A proline on a helix, a turn away from a leucine, marks this binding site on (4S)-4-hydroxy-5-phosphonooxypentane-2,3-dione isomerase. The binder is a nanobody, and each chain is numbered sequentially. All structures and effects on binding described here are computed predictions, not laboratory measurements.

Target: MFAVVVTLNFDPATEDEFMPLMRENVRATFHNEPGCHQFDLCTDPDRPGEVFLYETYEDAAAFQTHLKTPHFLAFDAAVQHLVTGRDVRTFVNVSAHPNPNAATQ

Starting nanobody: DVQLVESGGGLVQPGGSLRLSCAASGFTLSDNDMGWFRQAPGKEREFIGAISSGGGETFYAVSEKGRFTISRDNSKNTLYLQMNSLRPEDTAVYYCAAMFVDEDGYYYSYYWGQGTLVTVSS

Predicted structure:
């Protein structure tokens, strides 16, 4: 399992333009990429203009496939003028532990 | 160094056609994802479409589907944008971009050309 941790910054005044594009990228990745196992979009109202992404893939090759998908290319290009900062880190070792108290959803 | 030079812009009547060229130097064009963008006066830069490295799969912004075609000529290291059925709202500066996956970021870094002006006058 391969983890990708992303922080993106954008001008909070452009939230109405940025966030729909981001949500579509999350949806398309999860629906169209069998190699994507998790894709969490995190925000905090105390930190406007920041999103945090926690992504897991089968392996590094599955992440490279993600970067070349039409939906990612469209997203990344469409938000290029909105993004003011990016930080990306990857992890090759992931210990995923299901919550033993997750009874019903 | 990486350099992109767009050409082929000019004045065209509504309903007309135009082909833009983007000559690349300092890298092999087909080894990279390439894109076309435009910026109309007073507006944000807008995505038109892209062509992927290697086999050259293309995709387009939904609003441009069917009117614009992206292609490349690897022997000339040149990217093209064929624009058909042009409208006054297509008036903009058109940019090509090389999209490199940055090792540090695992996301695209964009290298832009200087742009070529397309004017569609009614």

Initially, the binder's framework residues F37 and F47 rest against target A77, while F59 in CDR2 covers target P70, L73 and A74. Tyrosines in CDR3 reach the surrounding helices and a strand. Every change is made in the binder, on the best design so far.

What does Y110→H in CDR3 do?

Result: The variant underperforms the start in silico. Y110 lies against target D76, A77 and Q80, hydrogen-bonding to the D76 side chain and the backbone of D76 and A77. Histidine may be too short to reproduce this, and no reliable pose emerges.

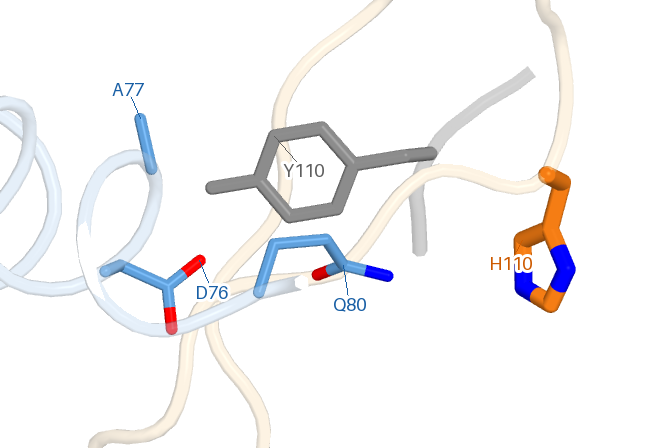
Y110→H overlaid on the earlier pose near target D76, A77 and Q80, with the old side chain gray, the new orange and target residues blue. Throughout, dashed lines are the polar contacts of just the one model drawn; the text follows the consensus of the predictions, so the two can differ.

How does V101→W/Y106→I/Y110→E fare, all within CDR3?

Result: It underperforms in silico and cannot be placed with confidence. Originally, V101 has no stable contact, while Y106 meets target F63, V88 and T90. Losing that ring or bringing glutamate near target D76 could hurt, but the effects are not separable.

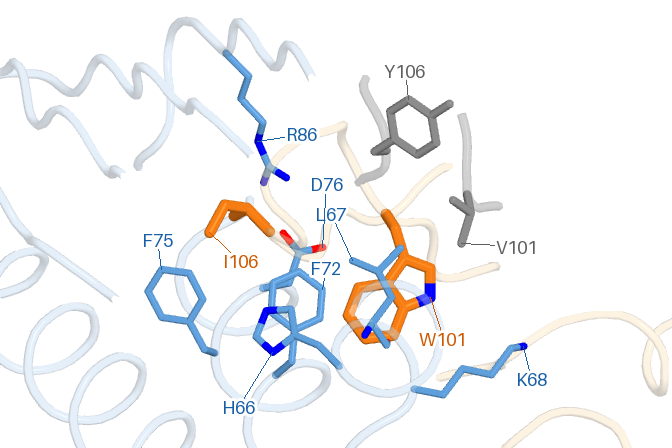
Y106→I and V101→W overlaid on the earlier pose near target L67, F72 and R86.

What follows from D33→V in CDR1?

Result: This variant outperforms the start in silico and is kept. Aspartate touches only target L73, whereas valine also reaches K68 and P70, suggesting that this patch prefers a nonpolar partner. The pose shifts: binder A50 and S52 gain target P70, and binder F37 gains target L73. Meanwhile, binder Y107 leaves target R86 and V88, and binder Y108 leaves target L73.

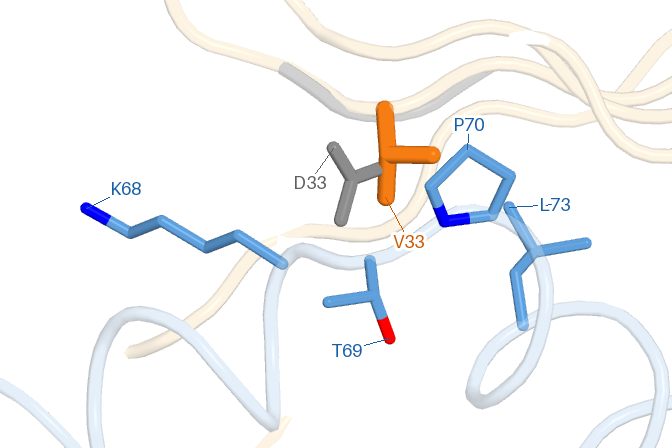
D33→V near target K68, P70 and L73, with the old binder overlaid on the new pose.

What is the effect of M99→W in CDR3?

Result: In silico, it underperforms the best design so far by a wide margin. The flexible methionine fits against target F72 and L73. Tryptophan gives no dependable pose, perhaps because its rigid rings do not fit there.

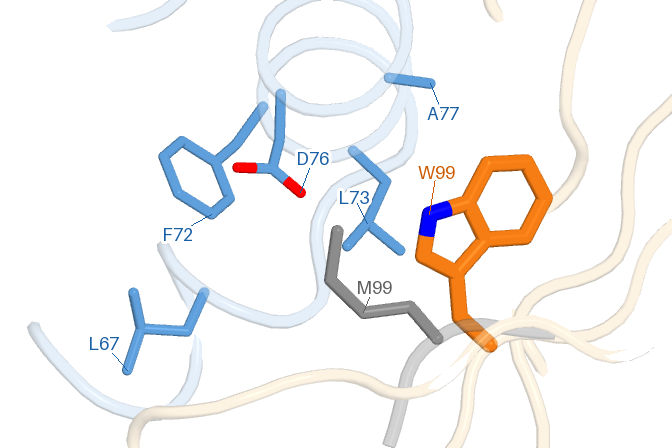
M99→W beside target F72, L73 and D76.

How does Y110→W compare?

Result: It greatly underperforms in silico, leaving the pose uncertain. Y110 now rests on target L73 and D76 and hydrogen-bonds to the latter. Tryptophan is bulkier and lacks the hydroxyl, either of which could disturb that arrangement.

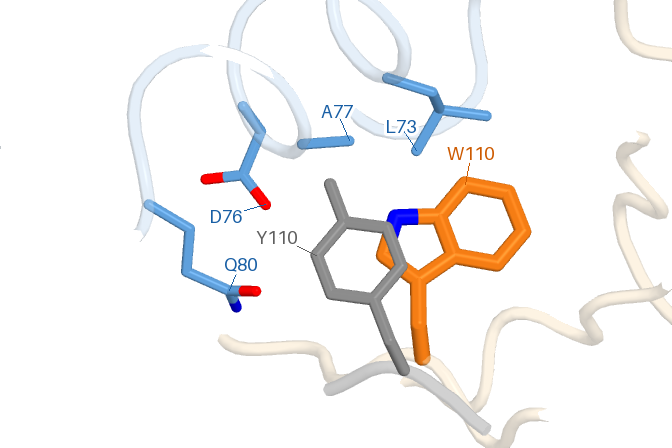
Y110→W beside target L73, D76 and Q80.

What happens with M99→L/G105→T/Y110→S?

Result: The combination underperforms in silico, with no trustworthy placement. It replaces the methionine on target F72 and L73, a CDR3 glycine grazing target Q64, and the tyrosine bonded to target D76. Shorter reach or a stiffer loop might be responsible.

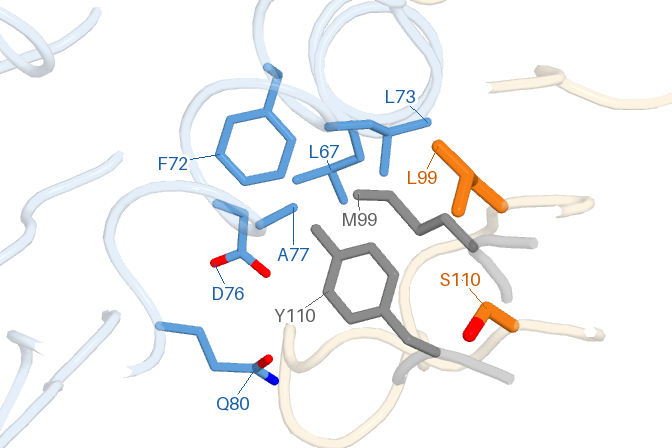
M99→L and Y110→S near target F72, L73 and D76.

What about Y110→A alone?

Result: Alanine underperforms heavily in silico, and the pose is unresolved. A methyl group cannot supply tyrosine's hydrogen bond to target D76 and probably covers less of target L73.

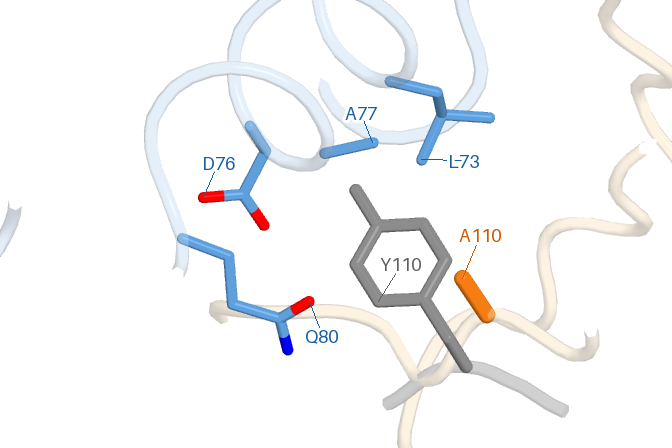
Y110→A near target L73, D76 and A77.

How does E57→L/M99→I perform?

Result: The pair underperforms sharply in silico and yields no reliable complex. Beforehand, E57 in CDR2 lies on target P70, and M99 on target F72 and L73. Branched replacements may fit these surfaces poorly, though neither is tested alone.

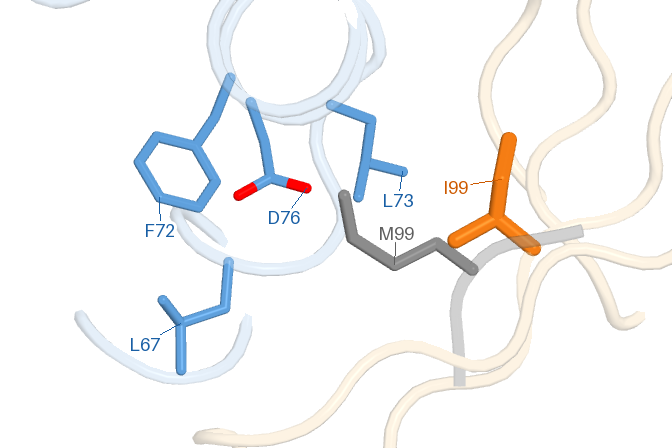
M99→I near target L67, F72 and L73.

What does V33→A do?

Result: It underperforms valine in silico. Alanine keeps contact with target K68 but loses P70 and L73, which suggests that this position needs some bulk as well as a nonpolar surface.

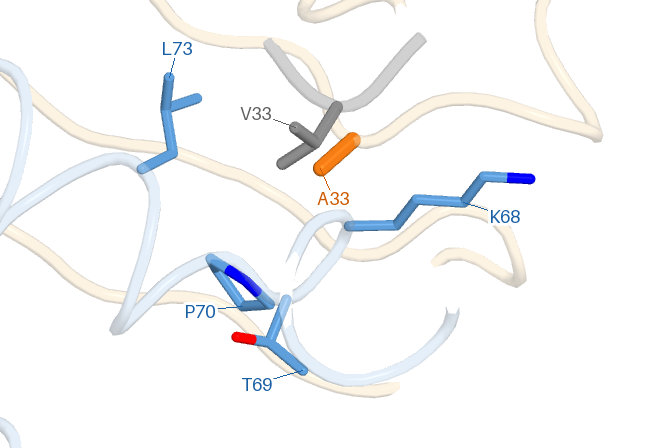
V33→A beside target K68, P70 and L73.

What comes of Y108→P/Y110→T in CDR3?

Result: Together they outperform the best design so far in silico, and both are carried forward. The tyrosines' hydrogen bonds to target D76 disappear. Proline retains packing against target F72 and D76 and trades L67 for L73, while threonine only brushes target D76, A77 and Q80.

Elsewhere, binder F37 moves from target L73 to A78, and binder F59 gains target A28. Binder V33 loses target K68, binder M99 loses target F72, and binder E44 approaches the like-charged target E17. Proline may shape the loop so that a large residue at 110 is unnecessary, but neither change can be credited alone.

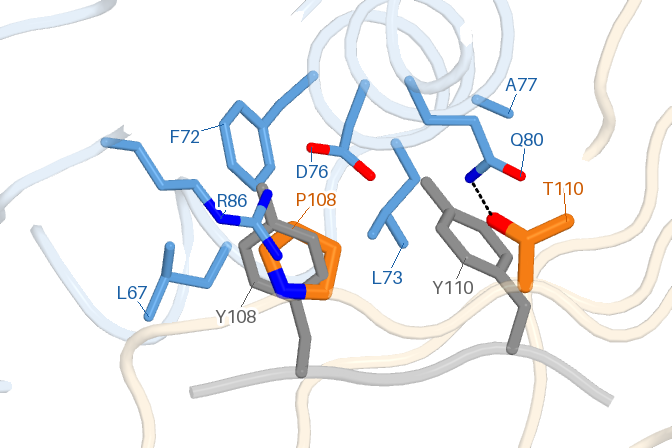
Y108→P/Y110→T near target F72, L73, D76 and A77.

How does I51→Q in CDR2 fare?

Result: In silico, the variant underperforms. Either residue merely skims target P70, but binder E57 loses its packing there, and binder Y106 loses a hydrogen bond to target T90. The effect is probably indirect, perhaps through weaker support for CDR2.

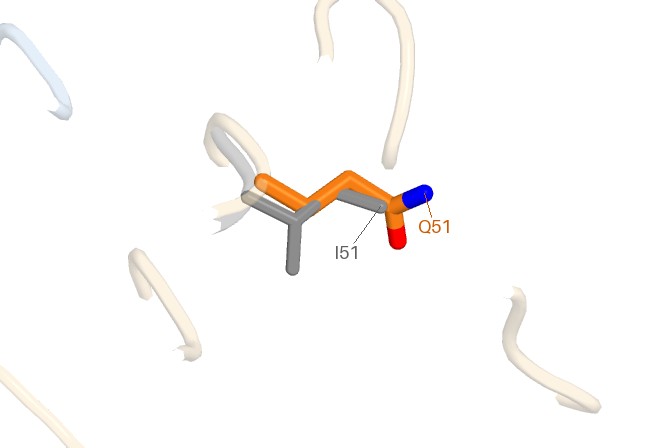
I51→Q, with no target residue near enough to draw.

What is the effect of E57→D/V101→I?

Result: These changes underperform in silico. The shorter aspartate hardly reaches target P70. Isoleucine keeps target L67 and adds L73, but binder P108 loses that same leucine, so the extra bulk may simply displace a neighbour.

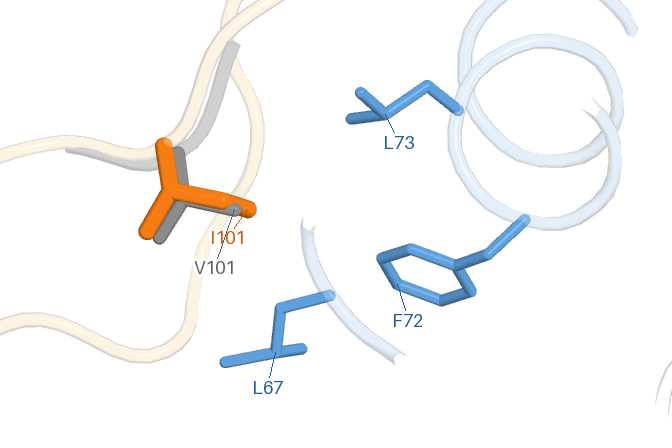
V101→I beside target L67, F72 and L73.

What happens with N32→Y/M99→L?

Result: This variant underperforms by a large margin in silico. Position 32 in CDR1 makes no lasting contact either way. Methionine spans target L73 and A77, whereas leucine reaches only L73, a plausible cost. Binder F37 and E57 also lose target A78 and P70, respectively, and binder E44 moves from target E17 to H81.

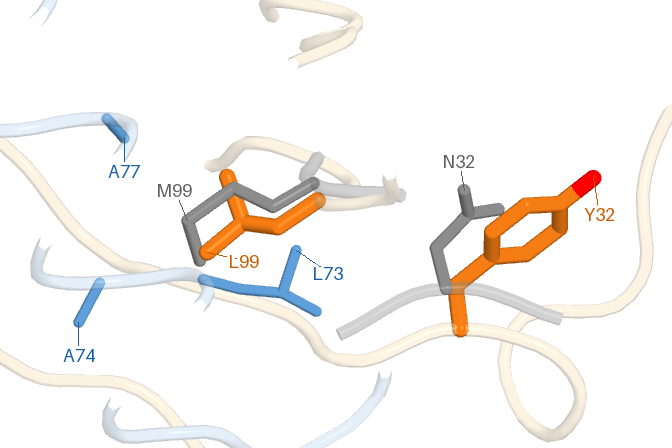
M99→L and N32→Y, shown with target L73, A74 and A77.

How does G54→D/M99→L/Y107→T compare?

Result: It underperforms severely in silico. Position 54 in CDR2 stays off the target, and leucine again misses target A77. Y107, by now back on target R86 and V88, gives way to a threonine without stable contacts. Binder Y106 loses its hydrogen bond to target T90, and binder P108 loses target L73.

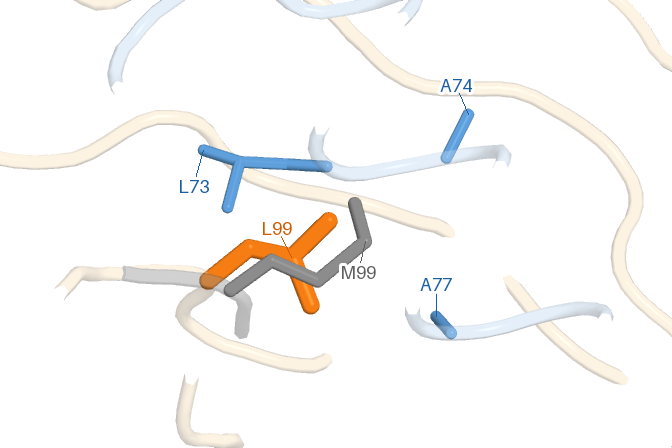
M99→L near target L73, A74 and A77.

What follows from S53→A/F100→R/Y107→T?

Result: The variant outperforms in silico and becomes the best design so far. The contacts do not explain why. Position 53 in CDR2 makes no stable contact, and position 100 in CDR3 only grazes target L73, before and after. The losses at binder positions 106, 107 and 108 match those of the preceding variant, whose setback therefore more likely involves G54→D or M99→L.

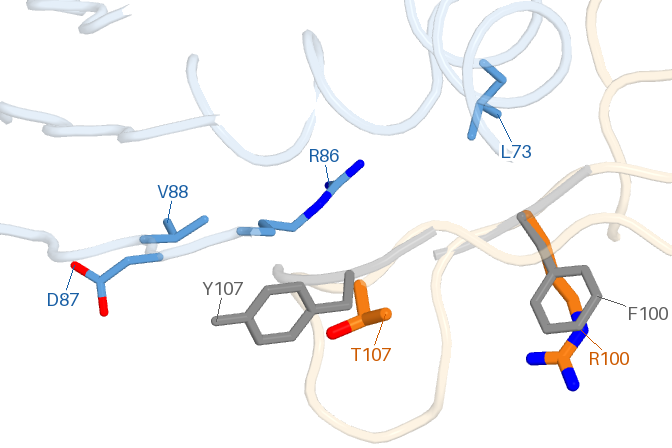
Y107→T and F100→R with target L73, R86 and V88.

What does F59→K/V101→D/P108→F do?

Result: In silico it underperforms drastically, with no credible pose. F59 lies across target E24, A28, P70 and H71, V101 meets target L67, and P108 fits against target F72, D76 and R86. Charges replacing nonpolar contacts, or a large ring replacing proline, could each disrupt the fit.

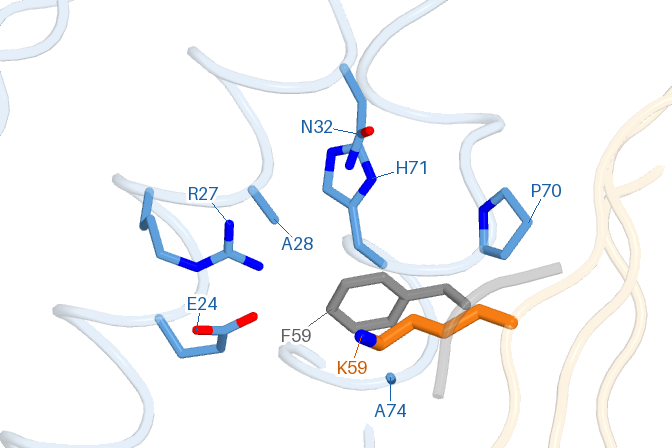
F59→K among target E24, A28, P70 and H71.

And V33→Y/V101→L/Y106→K?

Result: This set strongly underperforms in silico, and its placement is uncertain. Larger residues may crowd the places where V33 meets target P70 and L73 and V101 meets target L67. Lysine also removes the ring resting on target F63 and T90.

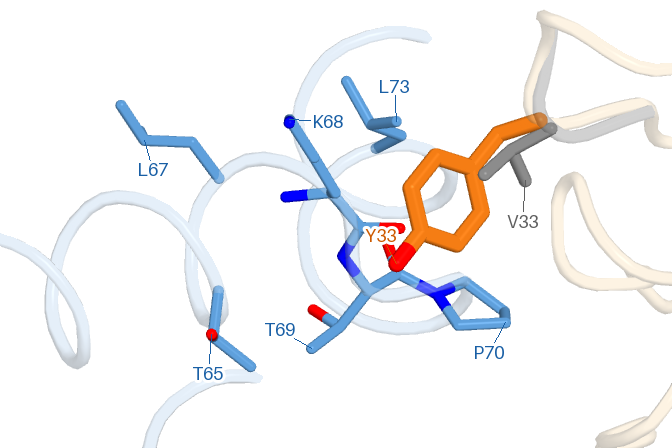
V33→Y overlaid on the earlier pose near target K68, P70 and L73.

How does R100→F perform alone?

Result: The reversal underperforms in silico, so arginine stays. Both residues make only glancing contact with target L73, but with phenylalanine, binder Y106 loses target F63. This isolates a predicted benefit of arginine, possibly through loop shape or its tolerance of solvent.

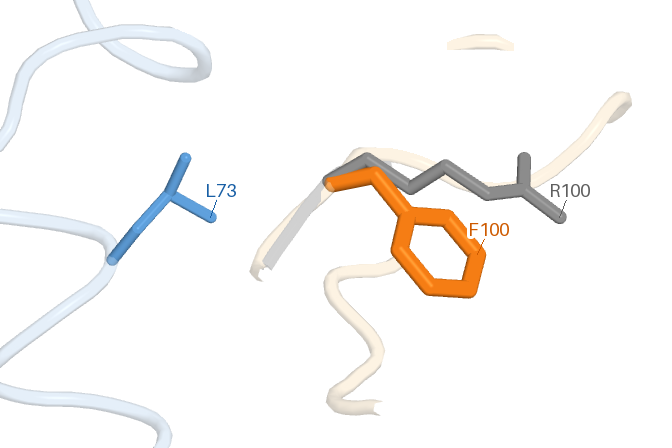
R100→F beside target L73.

The best design overall carries D33→V/S53→A/F100→R/Y107→T/Y108→P/Y110→T. It far outperforms the start in silico, with a moderately confident predicted interface.

Final nanobody: DVQLVESGGGLVQPGGSLRLSCAASGFTLSDNVMGWFRQAPGKEREFIGAISAGGGETFYAVSEKGRFTISRDNSKNTLYLQMNSLRPEDTAVYYCAAMRVDEDGYTPSTYWGQGTLVTVSS

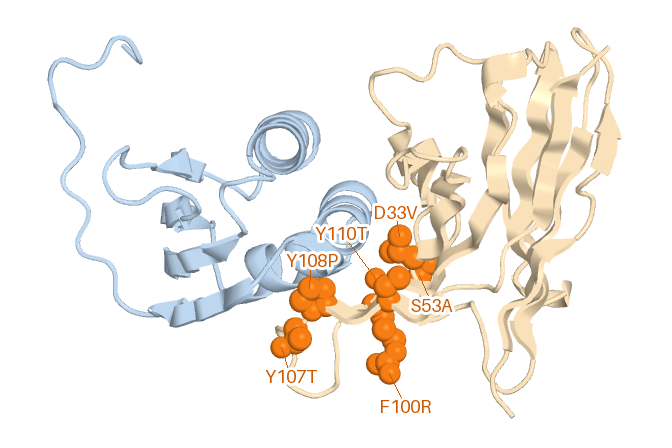
The final complex, with the target pale blue, the binder pale orange and side chains that differ from the start as orange spheres.

The predictions favor a mostly nonpolar cover over target P70, L73, A74 and A77. On the binder, that means a valine-sized residue at 33, a flexible methionine at 99, and aromatic rings at 37, 47, 59 and 112. Around this core, the favored design keeps E57 long enough to reach target P70, a compact V101 on target L67, and the Y106 ring on target F63 and T90. Arginine is preferred to phenylalanine at binder position 100. Hydrogen bonds to target D76 appear dispensable when binder P108 and T110 come together. The predictions argue against replacing Y110 on its own, shrinking V33, putting glutamine at 51, and variants that replace M99 or bring charge into the nonpolar contacts.